Engineer: The target is a thioredoxin from Chlorophyta: MGGNVHAVSSPEEFNQLLATAAAANKAIVVDFTATWCGPCKMIKPTFAELSEKIPSVTFLMVDVDELESVAADAGISAMPTFQIYKGGEKVDEMCGADKAKLEALVTKYA

The starting design is an 84-residue minibinder: VARSRSSERVRAFWRFMRVLAREFEENGVDFEDQDELMRRILRLIEDDPELYRMFERFASSPEEDYEAFASFARLLFRHVLRER

The two are predicted to dock like this:
Amino acid sequence: MGGNVHAVSSPEEFNQLLATAAAANKAIVVDFTATWCGPCKMIKPTFAELSEKIPSVTFLMVDVDELESVAADAGISAMPTFQIYKGGEKVDEMCGADKAKLEALVTKYA
Amino acid sequence: VARSRSSERVRAFWRFMRVLAREFEENGVDFEDQDELMRRILRLIEDDPELYRMFERFASSPEEDYEAFASFARLLFRHVLRER
């Protein structure tokens, strides 16, 4: 993954990252993705570019096949899905690979 | 509180989306169209109780009924293509 995007490696890491960001009053955007998902591949360069452009937001990637429990608990029923977390809780979400909508979403929480 | 549907239903959608991804690739559907078609197919299933029941039945028994599950996905795919 290019840019400043962190690929989450475990459910424990995901929860720790949420807690750390909450303590720092930083928003997180999570890209829920899969390797078999064409639209997910299409939007990844945009996500990486935004991570460099908007360093005030923490950018995470969760592969739903590698981290099934995290994605299931997040209610991921469409892909790609992008969720915003603040204070340890989900506060916003979008589904689909619309680059302009993704930029607007992340910028709202910058 | 989230219903028990959250985990099992989500996994069922992932299996269904994986089948659709194969159909998109085999039919040369570009990624932007895949995004739209996927959303339309998922809305059809969610908005039609009969389609939703068929989806749930196939998704709960994927290893025993994979071809039926794939055929169901292909039928919905062809349906939305005809409506374009």
């Amino acid at each position: 993954m290019g840019g400043n995007v962190h690929a989450v490696s475990s459910p424990e890491e995901f929860n720790q990252l949420l807690a750390t960001a909450a303590a720092a009053n930083k928003a997180i955007v999570v890209d829920f993705t899969a390797t078999w998902c064409g639209p997910c591949k299409m939007i990844k360069p945009t996500f990486a570019e935004l991570s460099e452009k908007i360093p005030s937001v923490t950018f995470l990637m969760v592969d739903v096949d590698e981290l099934e429990s995290v994605a299931a608990d997040a209610g991921i029923s469409a892909m790609p899905t992008f969720q915003i977390y603040k204070g340890g809780e989900k506060v916003d979400e979008m589904c689909g690979a619309d680059k302009a909508k993704l930029e607007a979403l992340v910028t709202k929480y910058a | 509180v989230a219903r028990s549907r959250s985990s099992e239903r989500v996994r069922a959608f992932w299996r269904f989306m994986r089948v659709l991804a194969r159909e998109f690739e085999e039919n040369g559907v570009d990624f932007e169209d895949q995004d739209e078609l996927m959303r339309r197919i998922l809305r059809l299933i969610e908005d039609d109780p009969e389609l939703y029941r068929m989806f749930e039945r196939f998704a709960s028994s994927p290893e025993e009924d994979y071809e039926a599950f794939a055929s169901f996905a292909r039928l919905l795919f062809r349906h939305v293509l005809r409506e374009r």

Where do they meet?

Analyst: The binder's first helix lies against target Trp36 and the stretch from Val64 to Met79. Its second covers target Gly38, Pro39, Met42, Gly96 and Ala97. Every structure and outcome here is computed, and none is measured.

Engineer: If the binder carries M17K, R18K and L42I, does predicted binding get stronger?

Analyst: No, it weakens, with no reliable pose. In the parent, our best design so far, Met17 rests on target Trp36, Ser77 and Ala78, and Leu42 on Ala78. Arg18 touches target Trp36 and pairs with Asp65. Burying a lysine's charge at position 17 may be costly.

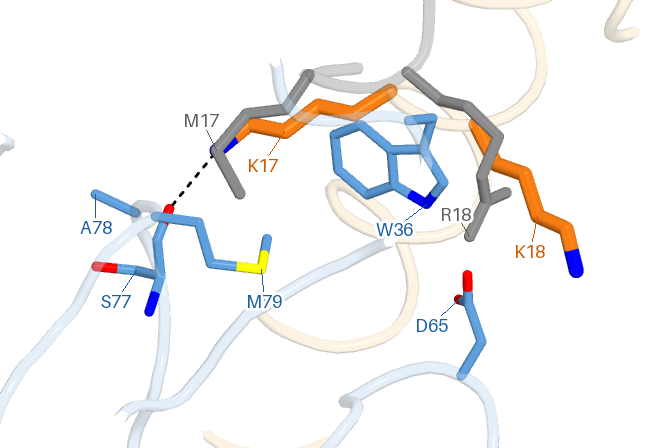
M17K and R18K near target Trp36 and Asp65, with old side chains gray, new ones orange and target residues blue. Here and below, any dashes link polar atoms that lie close in one sampled model; the text goes by what most predictions agree on, which may be fewer bonds.

Engineer: Gain, loss or no change from S6N and E32D?

Analyst: A predicted loss, and the pose is uncertain. Binder Ser6 has no stable contact and Glu32 only grazes target Met42, so the contacts explain little.

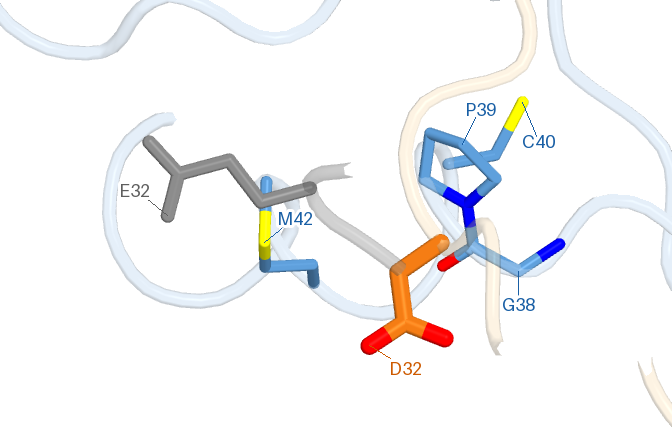
E32D, overlaid on the parent's pose, near target Pro39 and Met42.

Engineer: How would you label the trial with F24Y, F31Y and M54E?

Analyst: A modelled loss, without a dependable pose. Only binder Phe31 touches the target, at Gly38 and Met42. An added hydroxyl may suit that nonpolar patch poorly.

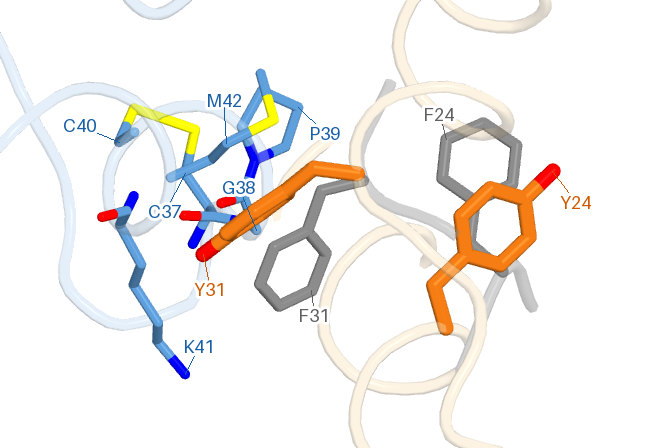
F31Y and F24Y, overlaid on the parent's pose, near target Gly38 and Met42.

Engineer: Following V10M, F31Y and D35L, how does the binder compare with the parent?

Analyst: It is predicted to bind worse, with its placement unresolved. Binder Val10 sits against target Gly75. Asp35 contacts target Pro39, Gly96 and Ala97, accepting a hydrogen bond from the Ala97 backbone, which a leucine side chain cannot do.

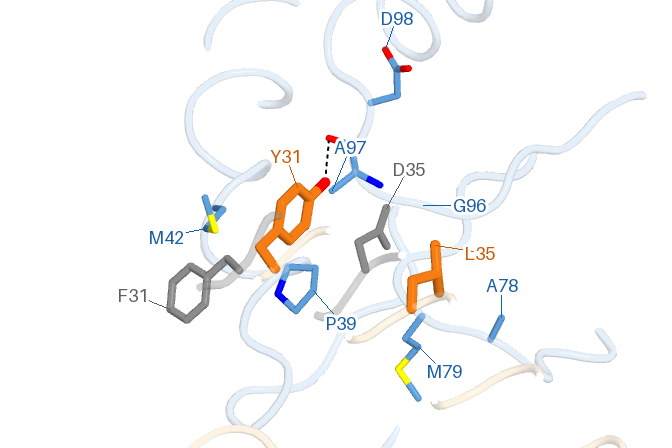
D35L and F31Y near target Pro39, Met42 and Ala97.

Engineer: Is the variant with S7K and M17Q predicted to bind more strongly?

Analyst: Yes, it appears to, and it becomes the parent. Binder Ser7 barely reaches target Ala72, whereas Lys7 lies against it and forms a salt bridge with Asp73. Gln17 keeps methionine's packing on target Trp36 and Ala78 and adds hydrogen bonds to the Ser77 and Met79 backbone. Either replacement could account for the gain.

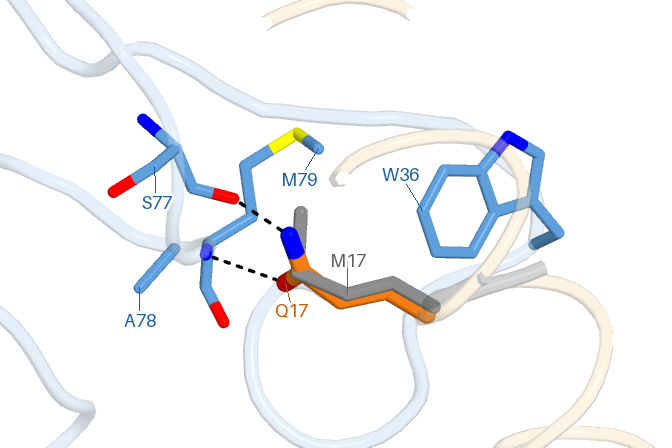
M17Q near target Trp36, Ser77, Ala78 and Met79.

Engineer: Where does a variant with V10W and E32Y stand?

Analyst: Behind the parent in predicted binding, with no trustworthy pose. Binder Val10 now nestles against target Ala72, Gly75 and Ile76, and Glu32 against Met42. Large rings may crowd these spots.

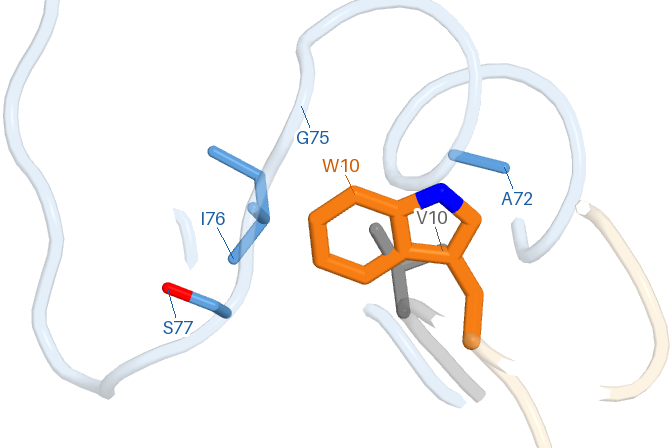
V10W near target Ala72, Gly75 and Ile76.

Engineer: Would Q17R and L42Q strengthen binding?

Analyst: No, predicted binding weakens sharply, and no clear pose emerges. Arginine may be too long and charged for binder Gln17's place against the target backbone. But Gln42 also puts a polar group where leucine meets target Ala78, so the cause stays open.

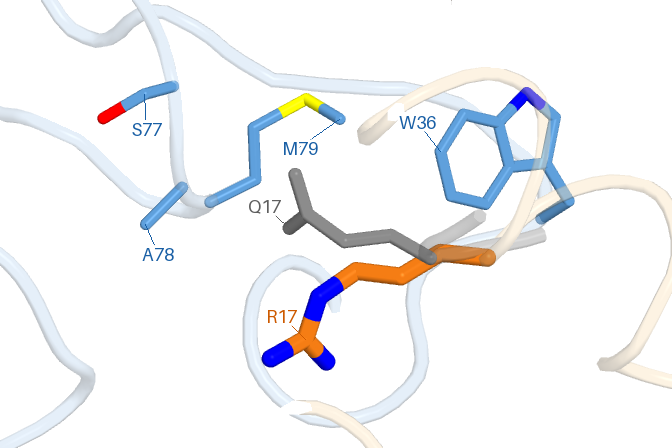
Q17R near target Trp36, Ser77 and Met79.

Engineer: Gain, loss or no change from F13S, D35L and I45V?

Analyst: A computed loss. Binder Ser13 gives up phenylalanine's contact with target Ser77, and Leu35 keeps aspartate's neighbours but loses the Ala97 hydrogen bond. Position 45 stays off the interface. Binder Val10 also leaves target Gly75, while Gln17 loses its Ala78 contact and Met79 bond.

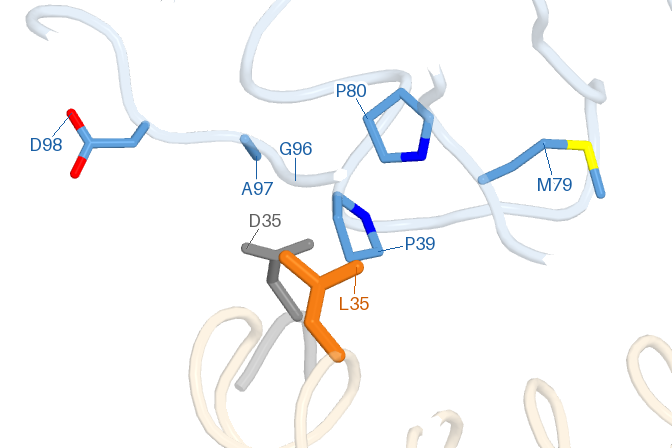
D35L near target Pro39, Gly96 and Ala97.

Engineer: What label goes to F31Y and D35L alone?

Analyst: A predicted loss, with the pose in doubt. The pair is enough to hurt, perhaps by adding a hydroxyl near target Gly38 and Met42 while removing the bond to Ala97.

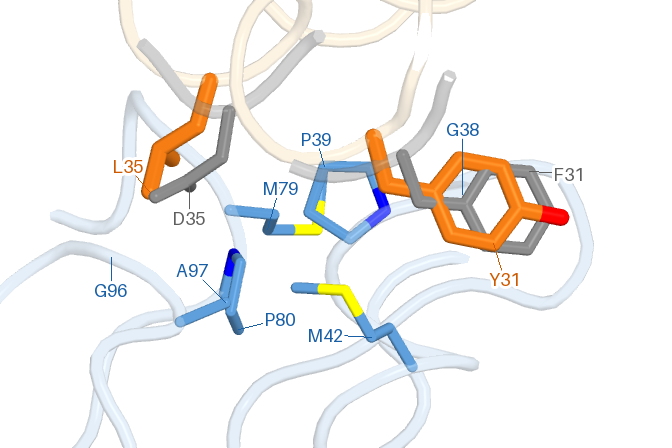
D35L and F31Y near target Gly38, Met42 and Ala97.

Engineer: After F13S, W14I and M54E, how does the binder compare?

Analyst: It is predicted to bind far better and becomes the parent. Binder Trp14 spreads over target Val64, Glu68, Ala71, Ala72 and Met79 and hydrogen-bonds to the Ile76 backbone. Ile14 instead packs against target Trp36, Val64 and Ile76. Ser13 drops the target Ser77 contact, and position 54 stays clear. Smaller side chains may seat the helix better despite fewer contacts. F13S and M54E each appear in earlier losses, which points toward W14I without isolating it.

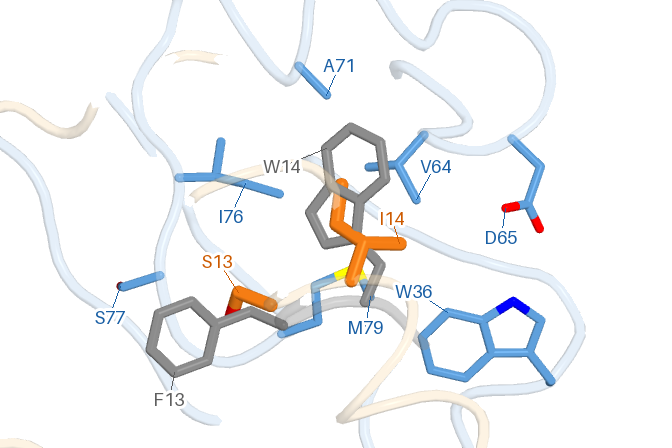
W14I and F13S near target Trp36, Val64, Ile76 and Ser77.

Engineer: Is a variant with S6R, F31Y and D35L predicted to bind more strongly?

Analyst: No, it appears far weaker. Binder Arg6 makes no lasting contact. Tyr31 and Leu35 keep the old packing, but the bond to target Ala97 disappears. Binder Val10 gains target Ile76 as Ile14 loses it, and Ser13 bonds to the target Ser77 backbone, apparently without compensating.

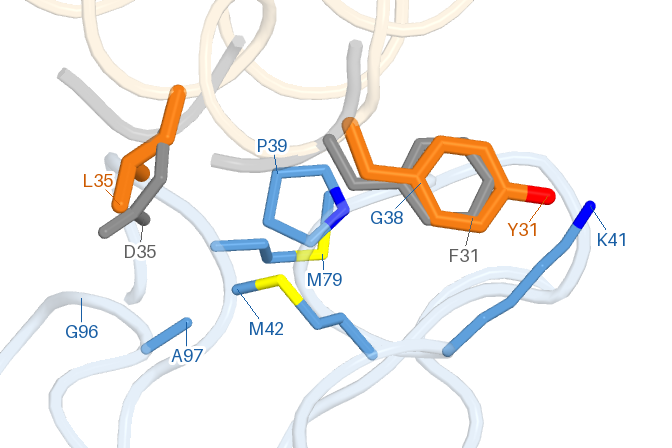
D35L and F31Y near target Pro39, Met42 and Ala97.

Engineer: Where do E32W and Q34I leave the binder?

Analyst: Far behind the parent in the predictions, with no settled pose. Binder Glu32 leans on target Met42 and Gln34 on Pro39. Bulky or branched hydrophobic side chains may fit this edge badly.

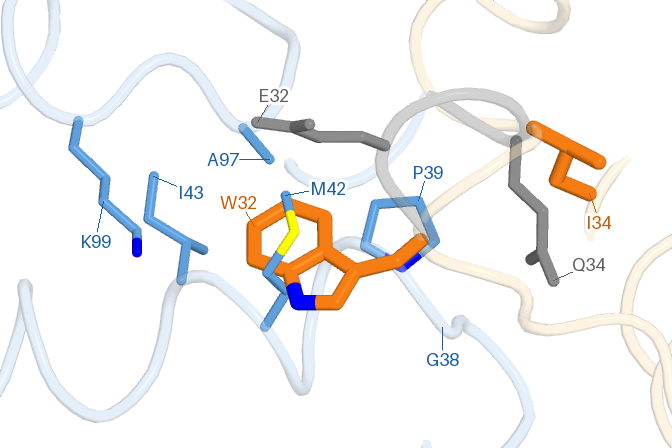
E32W and Q34I, overlaid on the parent's pose, near target Pro39 and Met42.

Engineer: With R11L, S71P and H79R, does binding get stronger?

Analyst: Yes, it is predicted to, making this the parent. Binder Arg11 pairs with target Glu68 in the starting design but by now only touches Ala72. Leu11 packs against both, so nonpolar contact may serve better than an unpaired charge. Binder Arg39 also gains contact with target Cys95. Positions 71 and 79, in the binder's fourth helix, stay off the interface but could act indirectly.

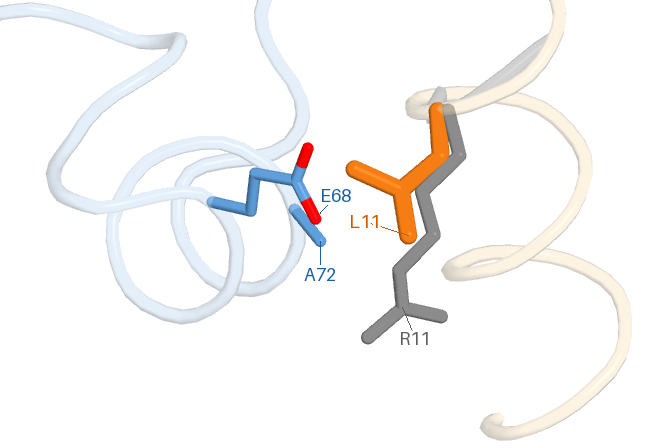
R11L near target Glu68 and Ala72.

Engineer: Gain, loss or no change from D30S, F31Y and D35L?

Analyst: A large predicted loss. Binder position 30, in a loop, makes no contact, and Tyr31 keeps phenylalanine's neighbours. Leu35 loses target Ala97 entirely, and Gln17 loses Ala78. Binder Arg18 regains its salt bridge with target Asp65, and Arg39 trades packing on Cys95 for a backbone bond, seemingly to little effect.

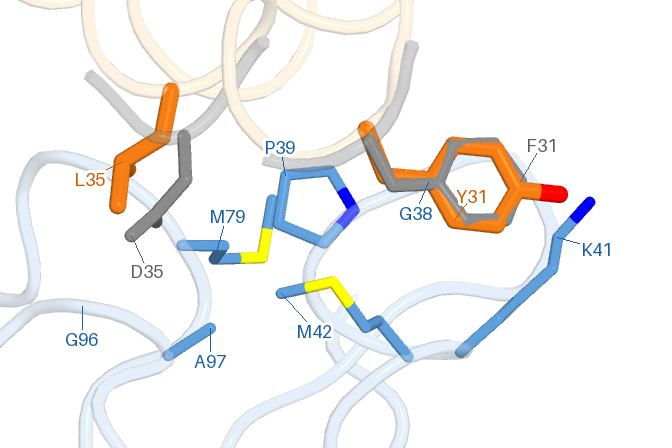
D35L and F31Y near target Gly38, Gly96 and Ala97.

Engineer: How would you label S4K with E83N?

Analyst: Neutral in predicted binding, so the parent stays. Both sit near the binder's ends, without steady target contact before or after.

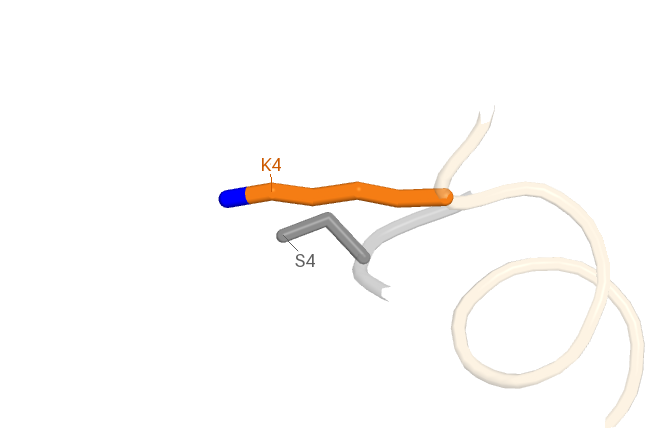
S4K, with no target residue close enough to draw.

Engineer: Following F31Y, D35L and L76A, how does the binder compare?

Analyst: It is predicted to bind far worse. Binder position 76 lies outside the interface. Again Leu35 loses target Ala97 and Gln17 loses Ala78, while Arg18 pairs with Asp65 and Arg39 bonds to the Cys95 backbone.

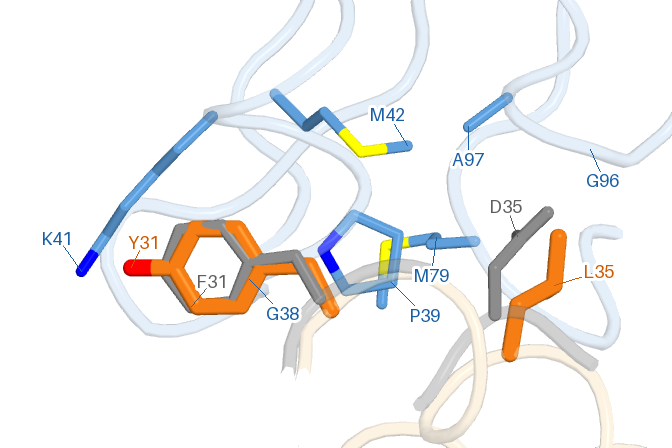
D35L and F31Y near target Pro39, Met42 and Ala97.

Engineer: Is the variant with N27Q, F31Y and D35L predicted to bind more strongly?

Analyst: No, it appears much weaker. Binder position 27 makes no contact, and Tyr31 keeps its packing. Leu35 loses target Ala97, and Gln17 loses both its Ala78 contact and Met79 bond, suggesting that disturbing the second helix unsettles the first.

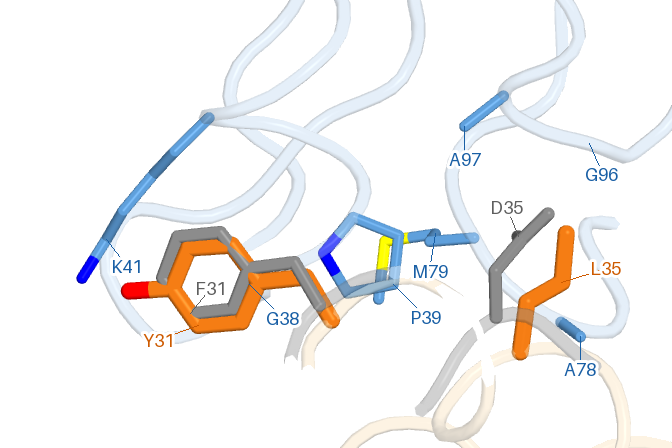
D35L and F31Y near target Pro39, Ala78 and Ala97.

Engineer: Which design is best overall?

Analyst: The one carrying S7K, R11L, F13S, W14I, M17Q, M54E, S71P and H79R: VARSRSKERVLASIRFQRVLAREFEENGVDFEDQDELMRRILRLIEDDPELYREFERFASSPEEDYEAFAPFARLLFRRVLRER

Its modelled interface is confident, and its predicted binding is far better than the starting design's.

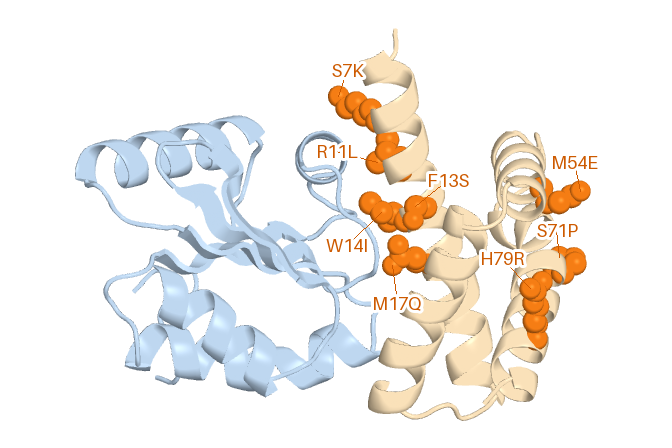
The final complex, with the target pale blue, the binder pale orange and side chains that differ from the start as orange spheres.

Engineer: What does this target want from a binder?

Analyst: On the first helix, the predictions favor compact nonpolar side chains: Val10, Leu11 and Ile14 against target Trp36, Val64, Ala72 and Ile76. They also favor well-placed polar partners, with Lys7 reaching target Asp73 and neutral Gln17 bonding to the Ser77 and Met79 backbone.

On the second helix, they favor keeping Phe31 on target Gly38 and Met42, Asp35 bonded to Ala97, and Leu42 on Ala78, with Glu32 and Gln34 at the edge.

They disfavor F31Y with D35L most consistently, and also variants with a positive charge at binder position 17 or large rings at 10 or 32. Since every trial combines replacements, these preferences for single positions remain inferences.